# Changing a minibinder against a DUF2283 protein

The target was a DUF2283 domain-containing protein from Bacteroidota.

Target sequence: MKYRIDIGSPVDYEELVAYVIINGQQVALINQDKGSNAVMVELLDTHANGKGVEFDVLIEALQKAKKILLG

Starting binder: GLIEKKAGGVILYYDPDSKSLKDVPIVIEPNEDFNWEPIPKEEYPEPDPNIKLFKDKDDIRTITYKDGQFIISIEN

Here is the predicted structure of the unmutated complex.
Amino acid sequence: MKYRIDIGSPVDYEELVAYVIINGQQVALINQDKGSNAVMVELLDTHANGKGVEFDVLIEALQKAKKILLG
Amino acid sequence: GLIEKKAGGVILYYDPDSKSLKDVPIVIEPNEDFNWEPIPKEEYPEPDPNIKLFKDKDDIRTITYKDGQFIISIEN
């Protein structure tokens, strides 16, 4: 498993969000509160898991998360 | 009443009074990118009445309800 995308409806957001999880750690939250044409990424600190996440895995996961959130 | 919210070829139902997704049956709305199929319970690796599994090609979706939250996870 390269990554996991969770969809949720947390109380602080107006629309569904996507959680991006890599190596068991949430690395990002994707929201669409500014509209589906202005999808936003909130990056979380991955410092505690060493030197970050793999670049290509992160890019693929973010693209998938956006596709799921909007699809 | 309940509000329809869509993600990943699935329709979810949001209750604005409780500010949470409703624990109701999953409605699949296939599209060009998503065509989820339920996995028979006989194929589940472990019995869990709160988990439903779906697949689209190699993706696995789990659906759980906990603490007024309805979490849909898609694993690759």
């Amino acid at each position: 498993m390269k990554y996991r995308i969770d969809i949720g409806s947390p109380v602080d957001y107006e629309e569904l969000v996507a959680y991006v999880i890599i190596n068991g750690q949430q690395v990002a939250l994707i929201n669409q509160d500014k509209g589906s044409n202005a999808v936003m990424v909130e990056l979380l600190d991955t410092h505690a898991n060493g030197k970050g996440v793999e670049f290509d895995v992160l890019i693929e996961a973010l693209q998938k998360a956006k596709k799921i959130l909007l699809g | 009443g309940l509000i329809e919210k869509k993600a990943g070829g699935v329709i979810l139902y949001y209750d604005p009074d409780s500010k949470s997704l409703k624990d109701v049956p999953i409605v699949i709305e296939p599209n060009e990118d998503f065509n989820w199929e339920p996995i028979p319970k006989e194929e589940y690796p472990e019995p869990d009445p709160n988990i439903k599994l779906f697949k689209d090609k190699d993706d696995i979706r789990t659906i759980t309800y906990k603490d007024g939250q309805f979490i849909i996870s898609i694993e690759n």

All structures and effects on binding here are a model's predictions, presumably reasonable guesses but not measurements.

## 1. L21F/S73N

L21F/S73N was predicted to impair binding relative to the starting design, which remained the incumbent. Binder L21 had rested against target S9, while binder S73, on the final strand, had grazed target R4 and I5. The mutant could not be placed reliably, so crowding by the larger side chains was only a possible explanation.

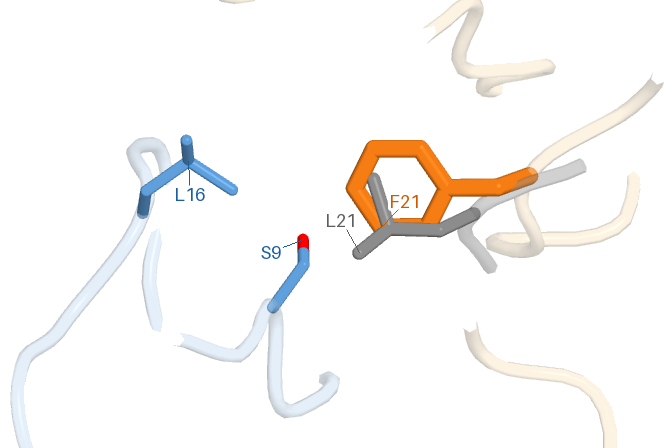
L21F beside target S9 and L16, with the old side chain gray, the new one orange and target residues blue. In every panel, a dashed line is a polar contact in that particular model; the text goes by what most predictions agree on, which may be fewer bonds.

## 2. K5W/E75D

The predicted effect of K5W/E75D was negative. Binder K5, on the first strand, had hydrogen-bonded to the backbone of target E14 and leaned on target L16, while binder E75 had touched target M1. No dependable complex emerged. Tryptophan lacks lysine's charge and flexibility, and aspartate is shorter than glutamate, so either change could have cost a contact.

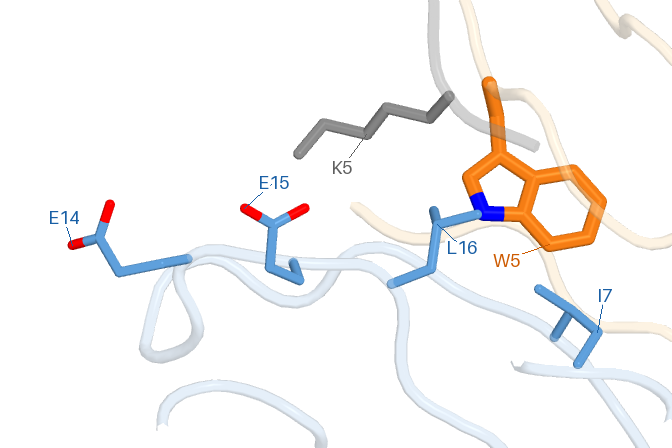
K5W laid onto the incumbent's pose, near target I7, E14, E15 and L16.

## 3. Y14Q/I74L

Y14Q/I74L brought a large predicted loss. Binder Y14, on the second strand, had lain against target S9, and binder I74 had brushed target Y3. Losing the aromatic ring may have mattered, as may leucine's weaker preference for strands, but the mutant's placement was too uncertain to tell.

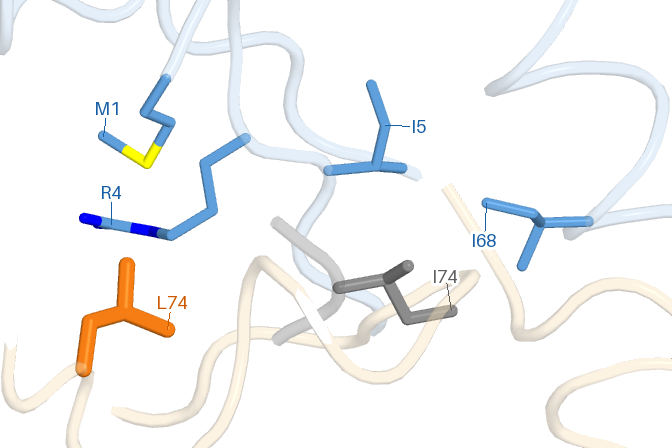
I74L laid onto the incumbent's pose, with target M1, R4, I5 and I68.

## 4. G8P/D33N

G8P/D33N was predicted to destabilize the complex severely, leaving no trustworthy pose. Both changes fell in binder loops. G8 had made backbone hydrogen bonds with target I68 and G71, and D33 a salt bridge with target K67. Proline restricts the backbone and lacks an amide hydrogen, while asparagine removes the charge, so both interactions were plausibly at risk.

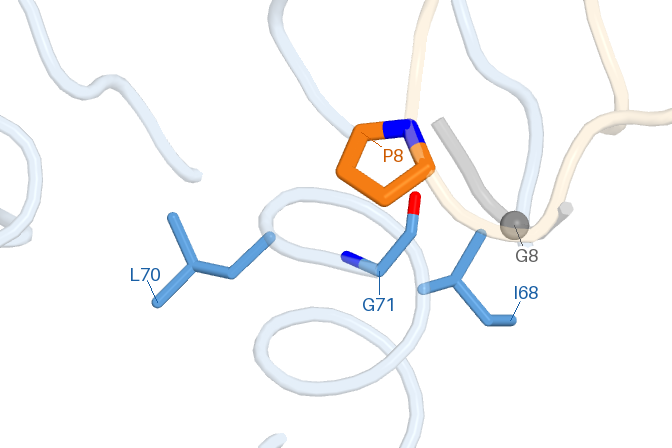
G8P laid onto the incumbent's pose, beside target I68, L70 and G71.

## 5. I71W/I72F

I71W/I72F was predicted to leave binding about the same, and was not kept. On the binder's final strand, I72 had only skimmed target I5, D6 and I7, whereas F72 packed against target I7 and hydrogen-bonded to it backbone to backbone. Binder W71, however, lost isoleucine's contact with target D6. The two effects may have cancelled.

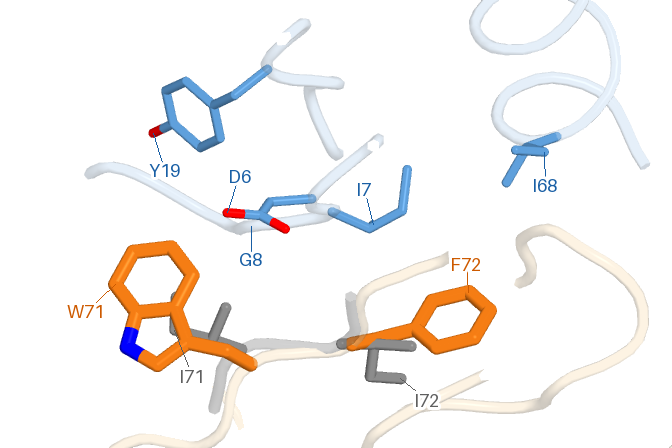
I71W/I72F with target D6, I7, G8, Y19 and I68.

## 6. G8P/I72L

G8P/I72L was predicted to diminish binding sharply. With no reliable pose, the fate of binder position 72's light contacts was unknown. Both mutants carrying G8P had now fared badly, suggesting that this binder loop needed glycine to meet target I68 and G71, although neither isolated that change.

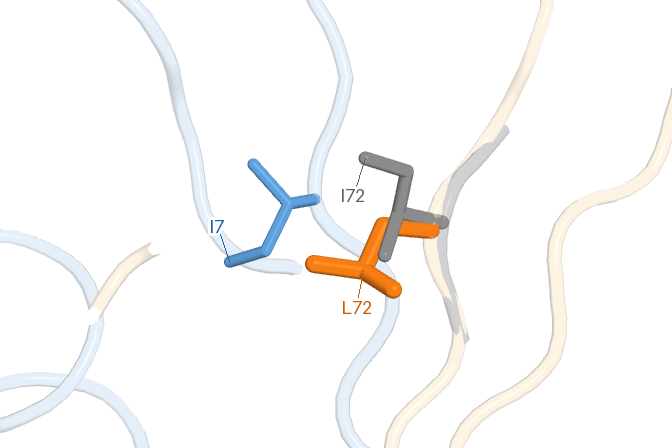
I72L next to target I7.

## 7. Y14W/S73A

For Y14W/S73A, the predicted effect was strongly negative. Tryptophan enlarged the binder ring that had met target S9, and alanine removed a hydroxyl near target R4 and I5. The binder found no convincing position, so there were no new contacts to reveal the cause.

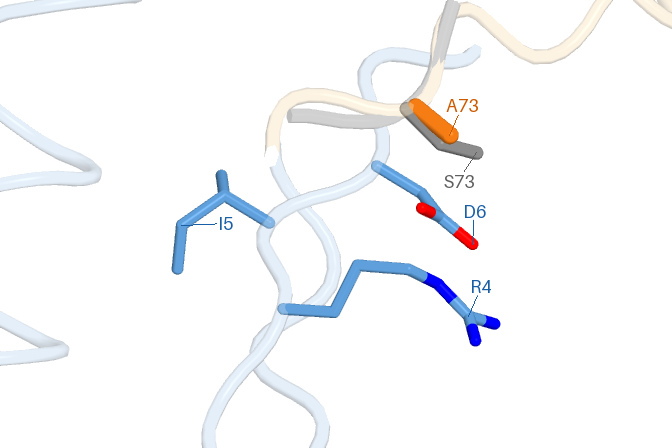
S73A alongside target R4, I5 and D6.

## 8. F54Y/I72Y

F54Y/I72Y brought a large predicted gain and became the incumbent. Binder Y72 replaced glancing contacts with packing and backbone hydrogen bonding to target I7, while binder position 54 still had no lasting contact. Binder A7 also settled against target I68, and binder I74 against target I5. In exchange, binder G8 lost its bond to target G71, and binder D33 and F34 their packing against target K67.

Closer pairing of the binder and target strands may explain the gain. Still, F72 had made the same contacts in a neutral mutant, so the tyrosine hydroxyl or the accompanying changes probably mattered too.

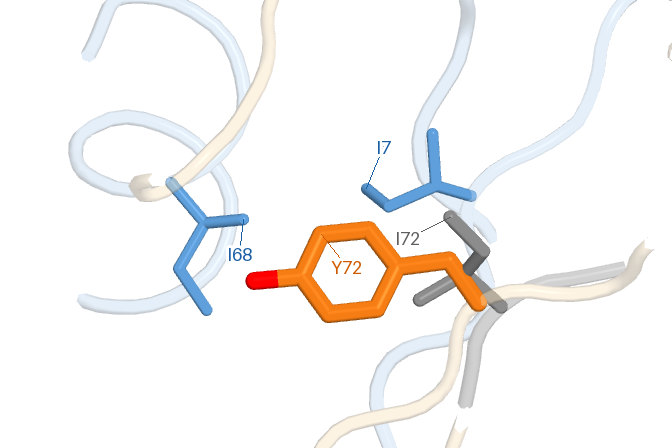
I72Y with target I7 and I68.

## 9. A7T/N76Q

A7T/N76Q was predicted to impair binding greatly. Binder T7 kept alanine's contacts with target I7 and I68. At the binder's tip, Q76 preserved the incumbent's backbone pairing with target K2 and Y3 but lost a further hydrogen bond to K2, perhaps because its amide reached too far. Binder L12 also came away from target L16.

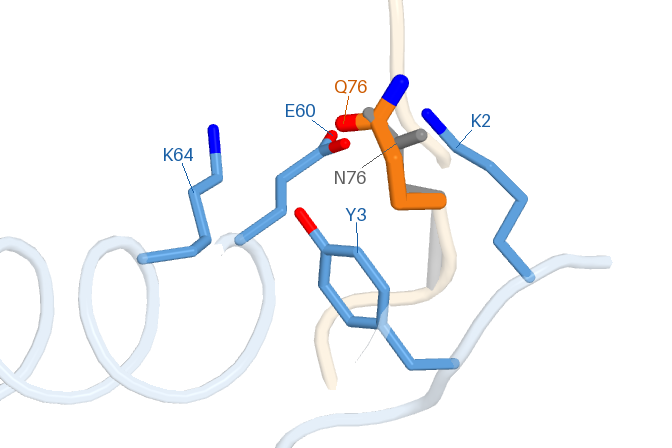
N76Q among target K2, Y3, E60 and K64.

## 10. R61L/I71T

R61L/I71T was predicted to stabilize the complex, and both changes were carried forward. Neither binder position, on the fifth and sixth strands, touched the target steadily before or after, so the benefit was presumably indirect. Binder K5 gained a salt bridge with target E15, binder G9 a backbone hydrogen bond with target G71, and binder L21 a contact with target L16. Binder L12 and I74 stopped packing against target L16 and I5, respectively.

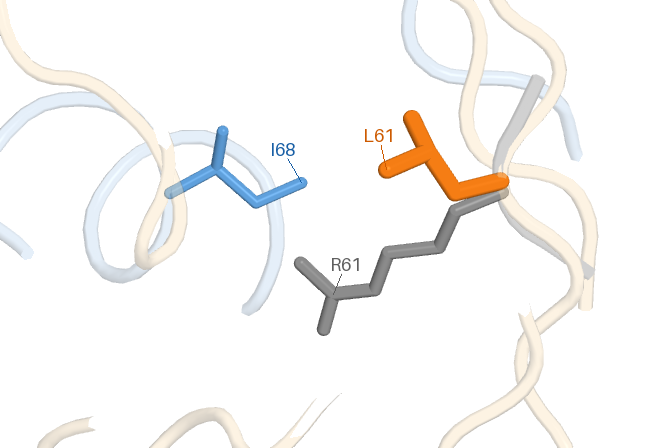
R61L shown with target I68.

## 11. E43D/Y72I

E43D/Y72I gave a predicted loss. Binder loop position 43 had no stable target contact in either form, and the restored I72 kept tyrosine's backbone bonding and packing with target I7. Binder A7 even gained contact with that residue. The contacts did not explain the loss, though it fit a preference for tyrosine at 72.

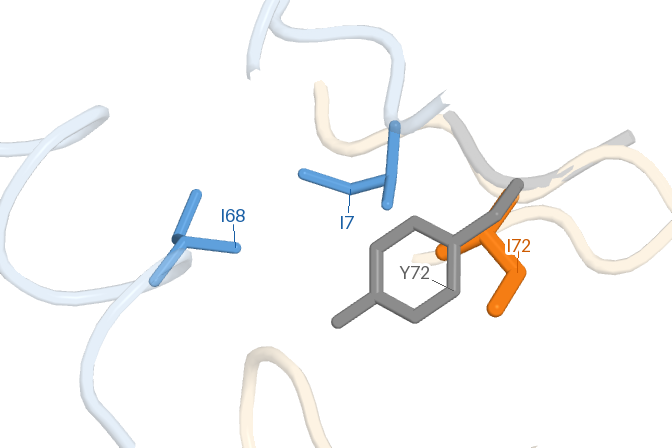
Y72I with target I7 and I68.

## 12. Y14F/Y72F

Y14F/Y72F was predicted to diminish binding. Each change removed a hydroxyl: binder F72 held on to target I7, but binder F14 lost target S9. Binder K5 also let go of target E15 and L16, and binder K19 of target V11, although binder D33 gained a salt bridge with target K67. The Y14 hydroxyl may have helped seat the binder against this target loop, but Y72F could have contributed.

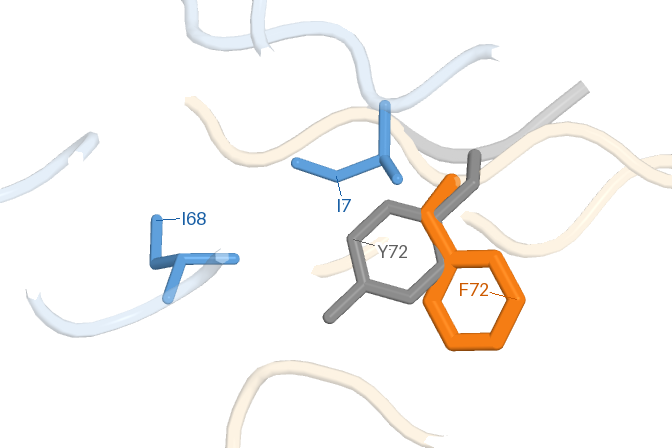
Y72F with target I7 and I68.

## 13. K19N/D33I

K19N/D33I was predicted to destabilize the complex markedly. Binder N19 and I33 still met target V11 and K67, respectively, and binder N31 and F34 picked up contacts. The salt bridge from binder K5 to target E15 disappeared, but the contacts offered little else to explain so large a drop.

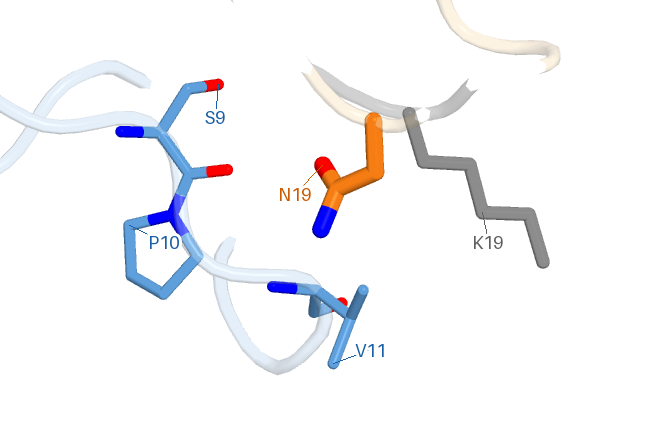
K19N near target S9, P10 and V11.

## 14. A7W/N76R

A7W/N76R produced a steep predicted loss. Binder W7 pressed against target I7 and I68, which the incumbent's alanine had only brushed. Binder R76 kept its backbone pairing and formed a salt bridge with target E60, but brought its positive charge close to target K64. Binder L21 lost target S9. Repulsion, added bulk or both may have outweighed the new contacts.

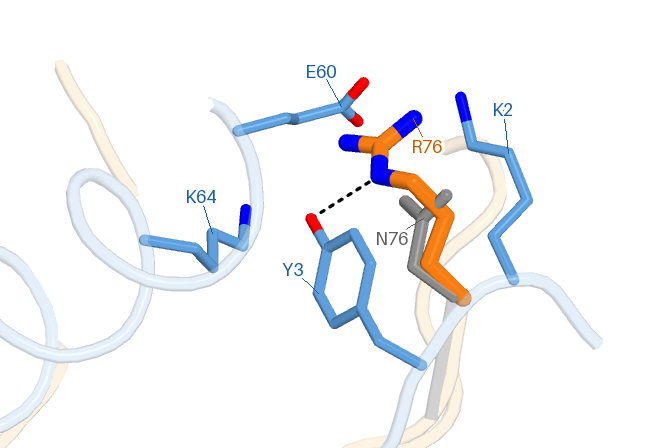
N76R among target K2, Y3, E60 and K64.

## 15. K6D/D33L

The predicted effect of K6D/D33L was heavily negative. Binder position 6 stayed at the fringe of the interface, while binder L33 only grazed target K67, where aspartate had packed. Binder G9, L21 and S73 lost contacts with target G71, S9 and R4, respectively. New polar contacts from binder K19, including a salt bridge with target E14, apparently did not compensate.

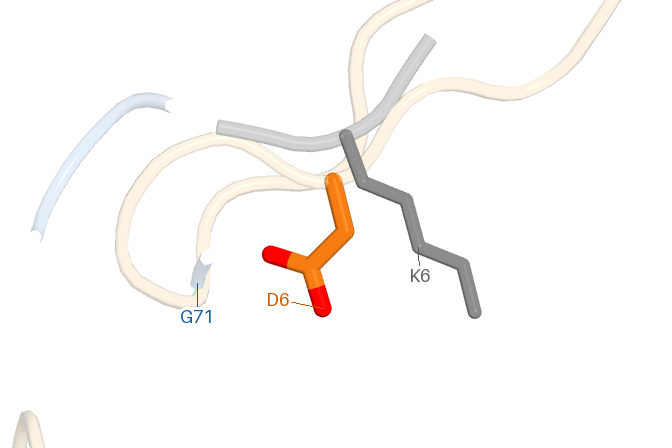
K6D beside target G71.

## 16. D33N/I74Q

D33N/I74Q was predicted to impair binding severely. Binder N33 stayed against target K67. Binder I74 had paired with the backbone of target I5 and packed against target I68, whereas Q74 instead touched and hydrogen-bonded to target Y3. Binder N76 also lost a hydrogen bond to target K2. Putting a polar side chain at a hydrophobic contact probably disturbed the strand pairing.

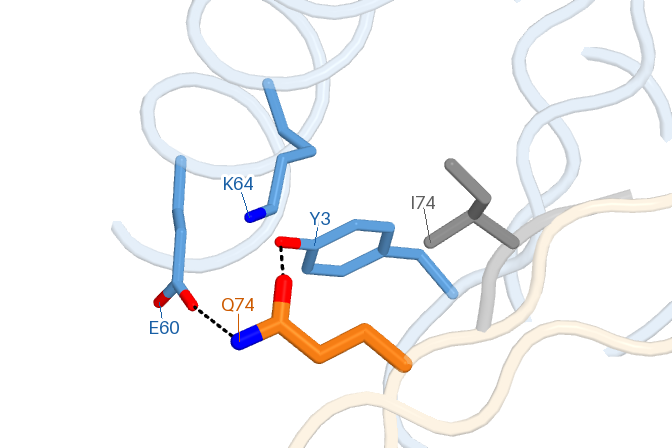
I74Q with target Y3, E60 and K64, the old binder laid onto the new pose.

## 17. A7H/N31D

A7H/N31D led to a large predicted loss. Unlike alanine, binder H7 packed against target L16 and L69 and hydrogen-bonded to the latter's backbone. Binder Y14 and K19 rearranged their contacts, and binder G9 lost its bond to target G71, so the ring may have displaced the binder. Binder position 31 still skimmed G71, the target's last residue, where aspartate might be repelled by the terminal carboxylate.

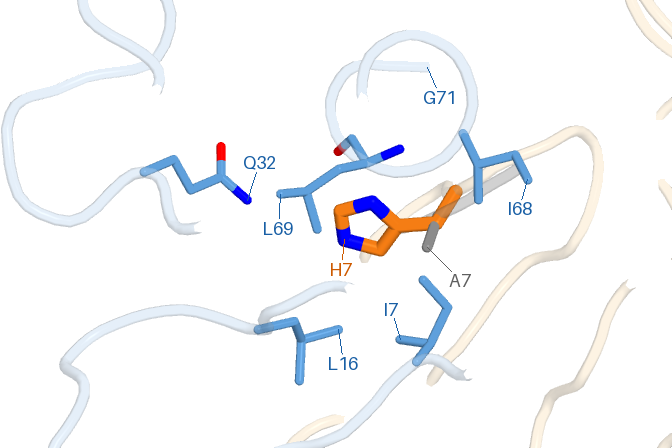
A7H among target I7, L16, Q32, I68, L69 and G71.

## What this target wants from a binder

The best design was mutant 10, carrying F54Y/R61L/I71T/I72Y, a large predicted gain over the start with a confidently modelled interface.

Final binder: GLIEKKAGGVILYYDPDSKSLKDVPIVIEPNEDFNWEPIPKEEYPEPDPNIKLYKDKDDILTITYKDGQFTYSIEN

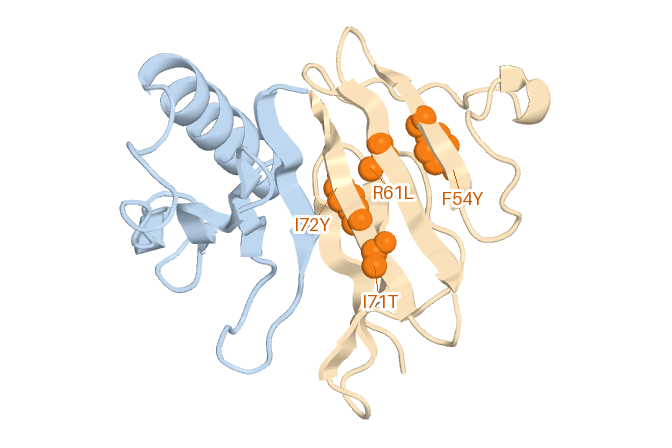
The final complex, with the target pale blue, the binder pale orange and side chains that differ from the start as orange spheres.

The predictions favored a binder strand, residues 72 to 76, paired with the backbone of target K2 to I7. It carried tyrosine at 72 against target I7, a small polar S73 by target R4 and D6, hydrophobic I74 against target I68, E75 against target M1 and R4, and a short amide, N76, bonded to target K2.

Around that strand, they favored binder K5 for target E15 and L16, and binder Y14, K19 and L21 along the target loop from S9 to L16. Binder glycines 8 and 9 met the backbone at the target's end, while binder D33, F34 and D59 offered acidic and aromatic side chains to the target helix bearing K64, K67 and I68.

They disfavored proline at binder position 8, anything tried in place of the small A7, replacements for Y14 or D33, a polar residue at 74 and longer side chains at 76. Because every mutant combined two changes, each of these single-position preferences remains an inference.